The target was a bacterial CBS domain-containing protein.

Target sequence: MDPKKTQIKDIMQAQVKTISAKTPIEAAAQMMYEQKVSSLIIEPVDERDSFGILTRKDVIEALIIDRMLEFPQLVEDVMSKPAITASGNLSIENCLKLMRMAGTRRLPVVDGTKLTGIISNTDIFISYFRKS

Starting nanobody, numbered sequentially: QVQLVESGGGLVQAGGSLRLSCAASGFTSSNLIFAWYRQAPGKEREWVAAIRLRTGDTRYADSVKGRFTISRDNAKNTVYLQMNSLKPEDTAVYYCNVDAKIPYEGWGEYWGQGTQVTVSA

This is the structural model for those sequences.
Amino acid sequence: MDPKKTQIKDIMQAQVKTISAKTPIEAAAQMMYEQKVSSLIIEPVDERDSFGILTRKDVIEALIIDRMLEFPQLVEDVMSKPAITASGNLSIENCLKLMRMAGTRRLPVVDGTKLTGIISNTDIFISYFRKS
Amino acid sequence: QVQLVESGGGLVQAGGSLRLSCAASGFTSSNLIFAWYRQAPGKEREWVAAIRLRTGDTRYADSVKGRFTISRDNAKNTVYLQMNSLKPEDTAVYYCNVDAKIPYEGWGEYWGQGTQVTVSA
């Protein structure tokens, strides 16, 4: 792969799982387990809203160490919002730089306001060994 | 820059009332959990009350339940502690504490410098 030319839309996971911001965090954890996914995306409620992202790390920390004086927690209380997103046209190299700047190993991929996938360190690592 | 400013402490006679305020500034999220803690001389800091700013849900320590009321003003990112039926045992430095969700970093914890409450017999 050429990291300056290969676009992340060509290596990303196009089937991304979404969840409601109003979902209890325990149910989100169960969904991650059952669907075998490490992150869930929260879509904007309208054109003025941003994406959110919830990771397994977020969920586990909320359940085990971030008890928040035992207040019930919803996805919206734990997720990262606004989520930093990437264009599908972004090169692998620039995507890695964006991940480094954001302190994250995964990004929702969007086309304008449309969620098109998710890109992760793992996707990029696997693509490194492919001959395309 | 994040700042927490407590106010409203003072000297009051037993049976009296005080209202503490904690004003937060510099936070970019409305997902804040405010808590009041107190520390009497020679004792460990103890939790008193908490409120989740977004929902208004409240929690109270048993020692203050029914006497103290925590409330919020979301427009000002300010939380109040109304302390009624004060007892000498309530004498302490009262600290405002905030847990704030920081995108991509988890939860940050912030403390004020405290305000003295003294309840005379």
């Amino acid at each position: 792969m050429d990291p300056k030319k290969t676009q992340i839309k060509d290596i990303m996971q196009a089937q991304v799982k979404t969840i409601s911001a109003k979902t209890p965090i325990e149910a989100a954890a169960q969904m991650m387990y059952e669907q075998k996914v490490s992150s869930l995306i929260i879509e904007p409620v309208d054109e003025r809203d941003s994406f959110g992202i919830l990771t397994r790390k977020d969920v586990i920390e909320a359940l085990i160490i971030d008890r928040m004086l035992e207040f019930p927690q919803l996805v919206e209380d734990v997720m990262s919002k606004p989520a930093i997103t990437a264009s599908g046209n972004l090169s692998i190299e620039n995507c890695l730089k964006l991940m480094r700047m954001a302190g994250t190993r995964r990004l929702p991929v969007v086309d304008g306001t449309k969620l098109t996938g998710i890109i992760s360190n793992t996707d990029i690592f696997i693509s490194y060994f492919r001959k395309s | 820059q994040v700042q927490l400013v407590e106010s409203g402490g003072g000297l009051v006679q037993a049976g009296g009332s005080l209202r503490l305020s904690c004003a937060a500034s510099g936070f970019t999220s409305s997902n804040l959990i405010f808590a009041w803690y107190r520390q009497a001389p020679g004792k460990e800091r103890e939790w008193v009350a908490a409120i989740r700013l977004r929902t208004g849900d409240t929690r109270y320590a048993d020692s203050v339940k029914g006497r103290f009321t925590i409330s919020r003003d979301n427009a000002k990112n300010t939380v109040y502690l109304q302390m009624n039926s004060l007892k000498p045992e309530d004498t302490a430095v009262y600290y405002c504490n905030v847990d704030a969700k920081i995108p991509y970093e988890g939860w940050g914890e912030y403390w004020g410098q405290g305000t003295q409450v003294t309840v005379s017999a």

All structures and changes in binding described here came from computation, not measurement.

The first candidate changed binder proline 103 to asparagine, at a CDR3 position that rested against target Ser80. The predicted verdict on binding was favorable, and it became the incumbent. Asn103 kept that contact and added a hydrogen bond to the target's Lys81 backbone, which probably outweighed the loss of packing between binder Tyr104 and target Ala83.

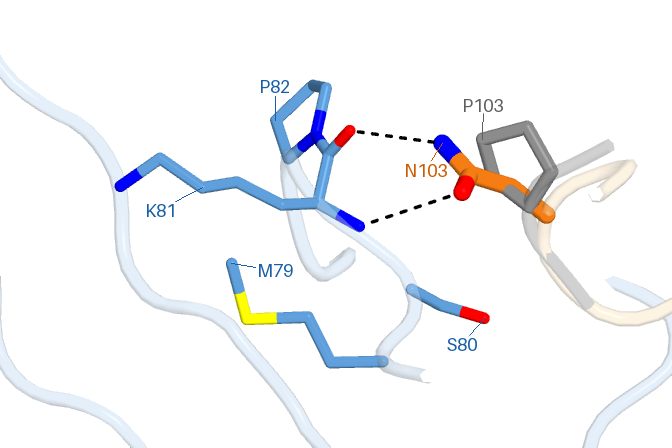
Proline 103 to asparagine beside target Met79 to Pro82, with the old side chain gray, the new one orange and target residues blue. Only one of the repeated predictions is pictured each time, with dashes for its possible hydrogen bonds; the description keeps to bonds found in a majority of the models.

Next, asparagine 103 to phenylalanine replaced the residue touching target Ser80 and Lys81. Introducing it sharply lowered predicted affinity. No reliable pose emerged, although a bulky ring could not have supplied the amide's hydrogen bond.

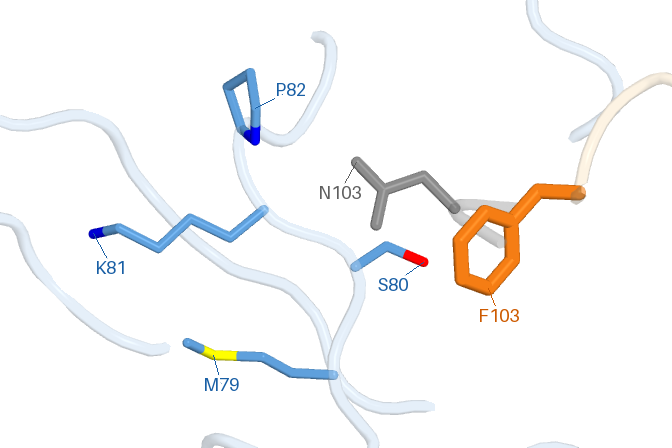
Asparagine 103 to phenylalanine, overlaid on the incumbent's pose, beside target Met79 to Pro82.

One candidate combined asparagine 31 to arginine in CDR1 with aspartate 99 to leucine in CDR3. Asn31 had touched target Asp77 and hydrogen-bonded to its backbone, while Asp99 lay against target Met68. Modelled binding was judged better, and both swaps were carried forward. Arg31 retained the Asp77 contacts and also bonded to the target's Met79 backbone; Leu99 met target Ile65. Longer polar reach and a better hydrophobic match may both have helped, but their contributions were not separated.

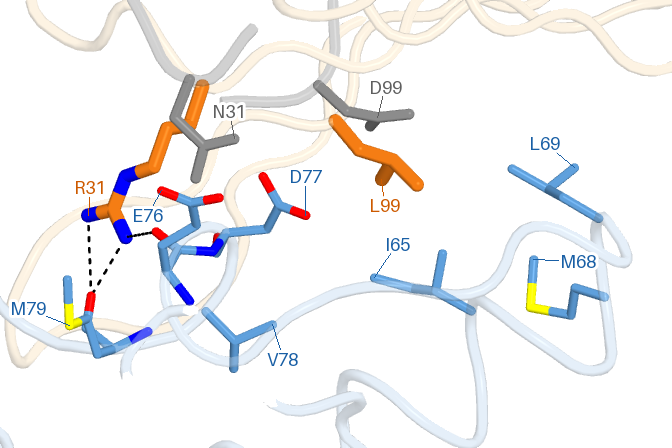
Asparagine 31 to arginine and aspartate 99 to leucine, with target Ile65, Met68, Asp77 and Met79.

Asparagine 103 to proline restored the original residue at the contact with target Ser80 and Lys81. Carrying it, the nanobody was predicted to be a weaker binder than the incumbent. Proline still touched Ser80 but lost the Lys81 hydrogen bond, supporting that bond's importance.

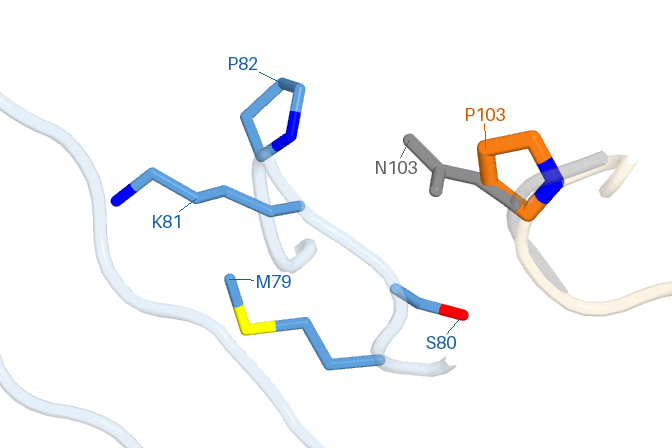
Asparagine 103 to proline, with target Ser80 and Lys81.

Asparagine 103 to tyrosine again replaced the partner of the target's Lys81 backbone. Given this swap, the nanobody was expected to bind far worse. Tyrosine lay against target Ser80 and Lys81 without the hydrogen bond, suggesting that aromatic packing was no substitute for a short, well-placed polar group.

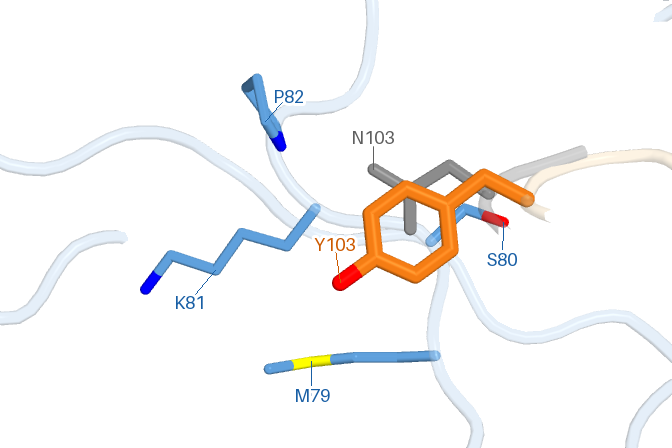
Asparagine 103 to tyrosine beside target Met79 to Pro82.

Arginine 31 to leucine altered the residue bonded to the backbone of target Asp77 and Met79. The computed verdict was unfavorable. Leu31 made no lasting contact, probably lacking the reach and hydrogen-bond donors required. New packing by binder Arg54, Leu99 and Trp107 against target Leu74, Met68 and Ala62, respectively, did not compensate.

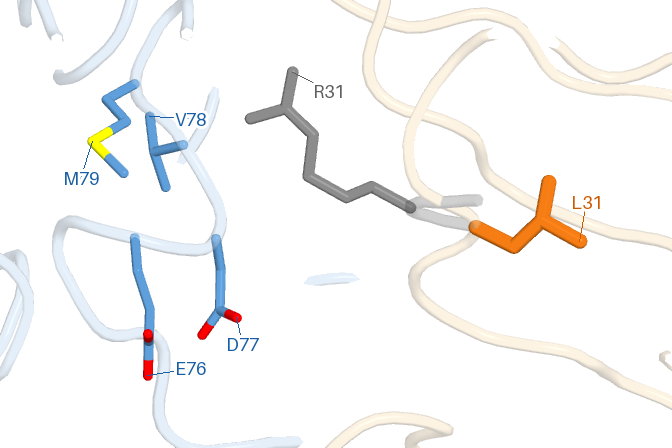
Arginine 31 to leucine beside target Glu76 to Met79.

Glycine 106 to asparagine added a side chain where CDR3 only grazed target Glu61. The swap greatly reduced predicted affinity, and the nanobody could not be placed with confidence. So faint a contact did not explain the loss; the loop may have needed glycine's small size or backbone freedom.

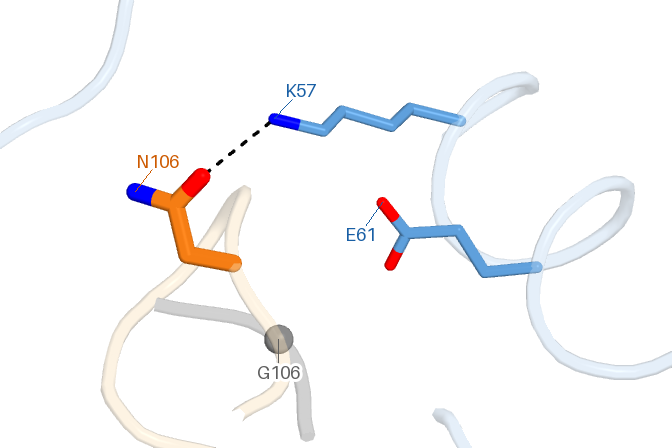
Glycine 106 to asparagine, with target Lys57 and Glu61.

In CDR2, arginine 52 to leucine replaced a residue that contacted target Phe71, hydrogen-bonded to Gln73 and the Pro72 backbone, and formed a salt bridge with Asp77. Against the incumbent, this candidate's modelled binding was judged worse. Leu52 retained only the Phe71 contact, implying that arginine's charged tip mattered alongside its hydrocarbon stem.

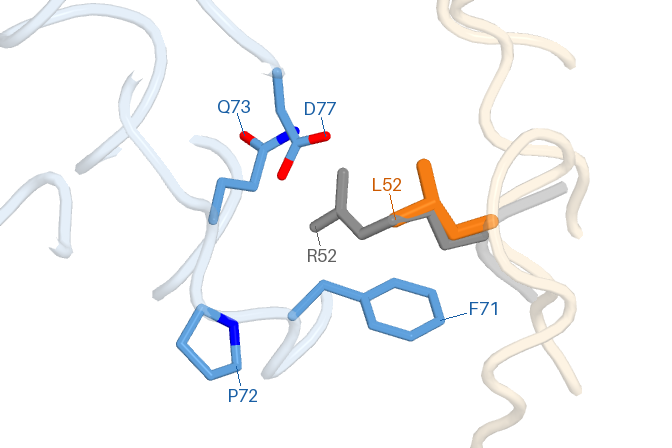
Arginine 52 to leucine, with target Phe71, Pro72, Gln73 and Asp77.

Leucine 99 to proline changed the binder's contact with target Ile65. With proline there, the nanobody was predicted to be a weaker binder. Pro99 touched target Met68 instead, while binder Arg31 lost its packing against target Asp77 and binder Arg59 its hydrogen bond to the target's Glu70 backbone. Proline's rigid ring may have shifted how the loops sat.

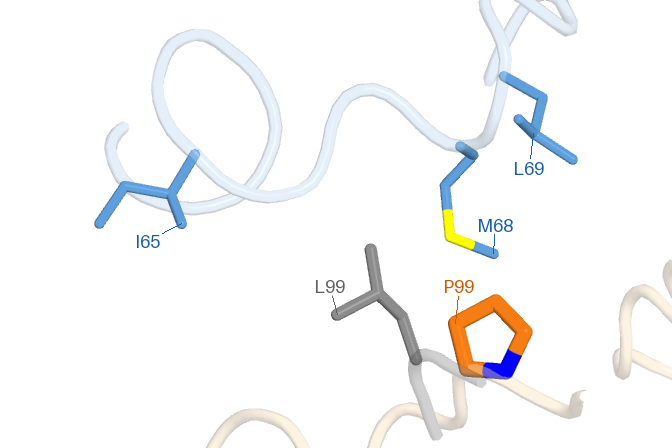
Leucine 99 to proline, with target Ile65, Met68 and Leu69.

Threonine 58 to valine affected a CDR2 residue that scarcely reached target Phe71. Given this swap, the nanobody was expected to bind about as well as before, and the incumbent stayed. Valine was equally peripheral, which probably explained why exchanging a hydroxyl for a methyl mattered little.

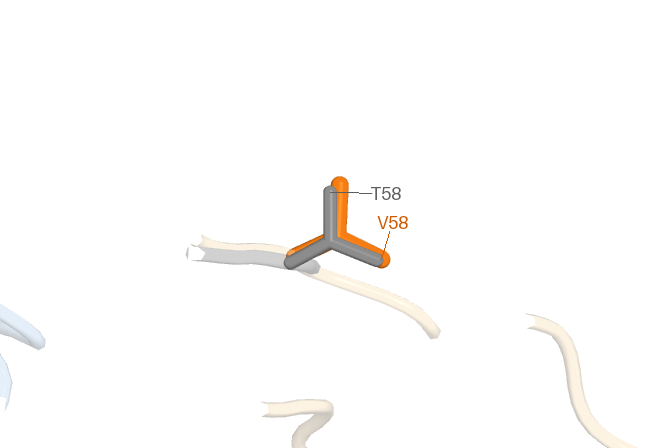
Threonine 58 to valine, with no target residue near enough to draw.

Another candidate paired arginine 54 to aspartate with tyrosine 104 to arginine. Arg54, in CDR2, had formed salt bridges with target Glu76 and Asp77. Tyr104, in CDR3, had nestled against target Ile53, Ser80, Ile84 and Thr104, with hydrogen bonds to Ser80 and the Ile84 backbone. The predicted verdict was strongly unfavorable, and no dependable pose was found. Repulsion from the acidic pair and loss of aromatic packing were both plausible causes, but neither swap could be blamed alone.

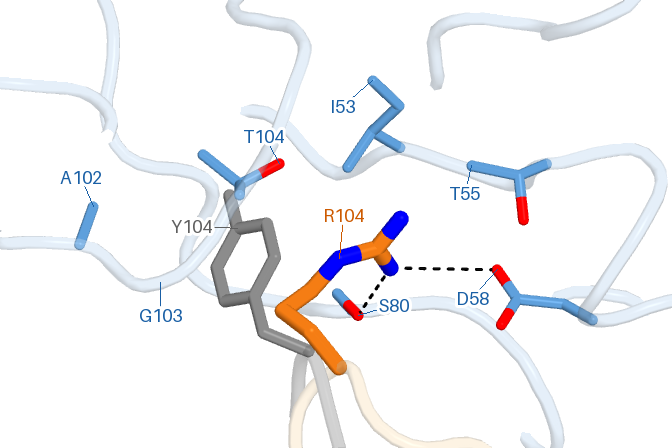
Tyrosine 104 to arginine, with target Ile53, Asp58, Ser80 and Thr104.

Arginine 31 to valine revisited the binder's link to the backbone of target Asp77 and Met79. Introducing it lowered computed affinity. Like leucine, valine found no stable contact, again suggesting a need for hydrogen bonding here, even though binder Arg54 gained packing against target Leu74 and Asp77.

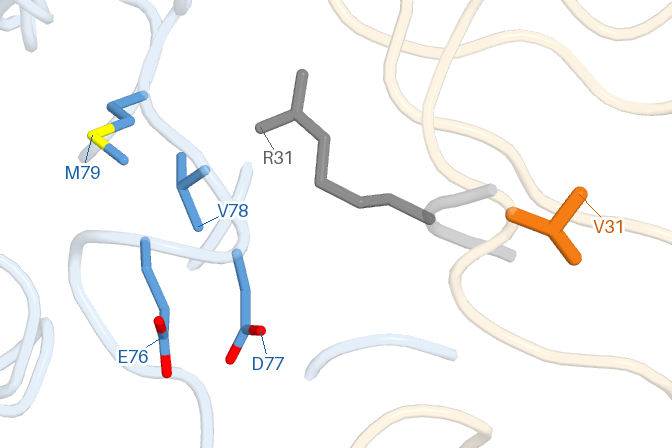
Arginine 31 to valine beside target Glu76 to Met79.

Tyrosine 104 to aspartate removed the binder's ring from among target Ile53, Ser80, Ile84 and Thr104. Modelled binding was judged far worse than the incumbent's. The pose was uncertain, but a short, charged side chain was probably ill suited to this partly hydrophobic site.

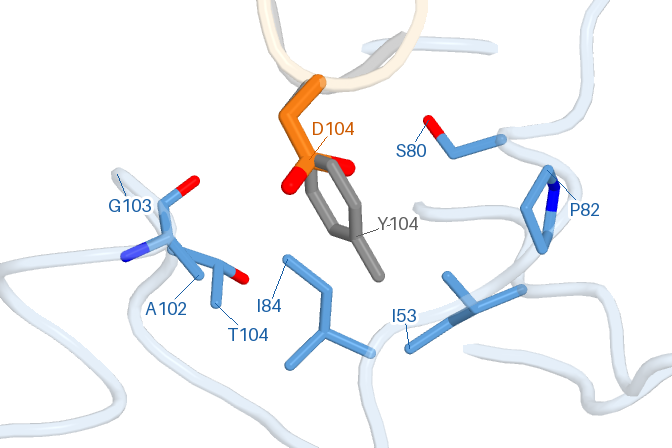
Tyrosine 104 to aspartate, overlaid on the incumbent's pose, with target Ile53, Ser80, Ile84 and Thr104.

Asparagine 103 to isoleucine put a branched hydrocarbon where the binder met target Ser80 and Lys81. Carrying it, the nanobody was predicted to bind more weakly. Only the Ser80 contact remained; as with the other replacements for asparagine, the missing hydrogen bond was a likely cause.

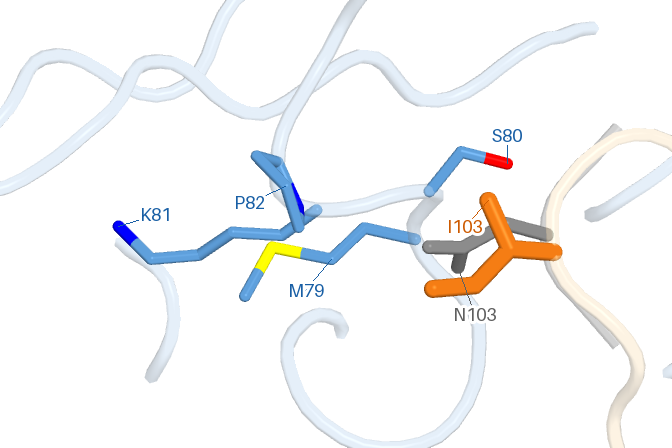
Asparagine 103 to isoleucine, with target Ser80 and Lys81.

Tryptophan 107 to alanine shortened a CDR3 residue that lay against target Glu61 and Ile65. Given this swap, the nanobody was expected to bind better, and it became the incumbent. Ala107 touched target Asp66, and binder Leu99 gained packing against target Met68 and Leu69. Binder Arg59 lost its bond to the target's Glu70 backbone, and binder Lys101 its salt bridge with target Asp58. Removing the bulky ring may have let Leu99 settle onto the hydrophobic surface.

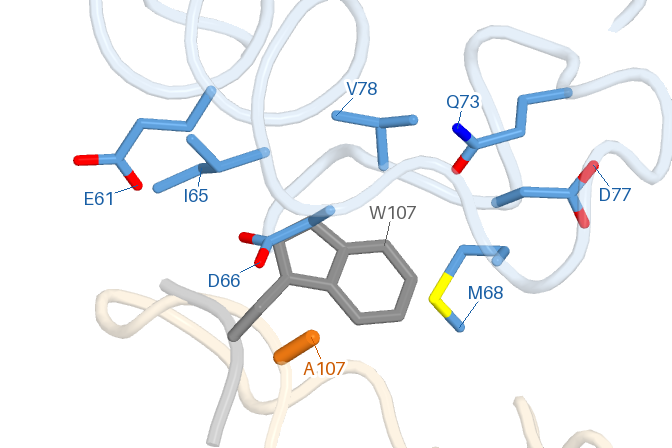
Tryptophan 107 to alanine, with target Glu61, Ile65, Asp66 and Met68.

The best design carried Arg31, Leu99, Asn103 and Ala107. Its interface was confidently modelled, and it was predicted to bind far better than the starting nanobody.

Final sequence: QVQLVESGGGLVQAGGSLRLSCAASGFTSSRLIFAWYRQAPGKEREWVAAIRLRTGDTRYADSVKGRFTISRDNAKNTVYLQMNSLKPEDTAVYYCNVLAKINYEGAGEYWGQGTQVTVSA

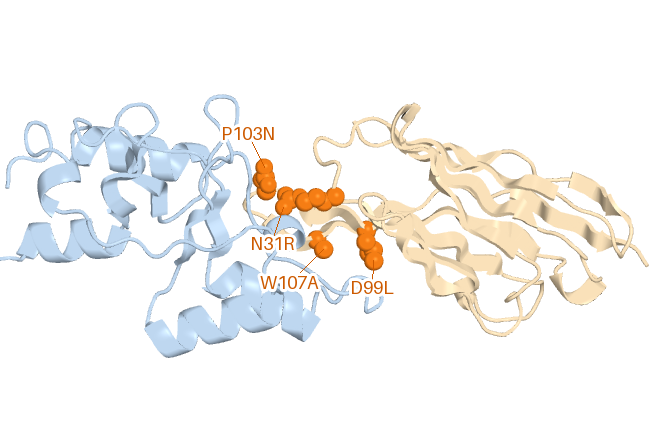
The final complex, with the target pale blue, the binder pale orange and side chains differing from the start as orange spheres.

Overall, the predictions favored hydrogen bonds to the target's backbone, flanked by hydrophobic packing and complementary charge. Binder position 103 preferred asparagine, bonded to target Lys81, and position 31 suited arginine, which in the final model reached the backbone of target Glu76 and Met79. Binder Tyr104 supplied an aromatic ring by target Ile53 and Ile84, while binder Arg52 and Arg54 met the target's acidic Glu76 and Asp77 patch. Binder Leu99 and the unvaried Ile33 together covered target Met68, Leu69 and Phe71, with small residues favored at binder positions 106 and 107. The predictions argued against nonpolar or aromatic residues at 103, aliphatic residues at 31 or 52, proline at 99 and aspartate at 104.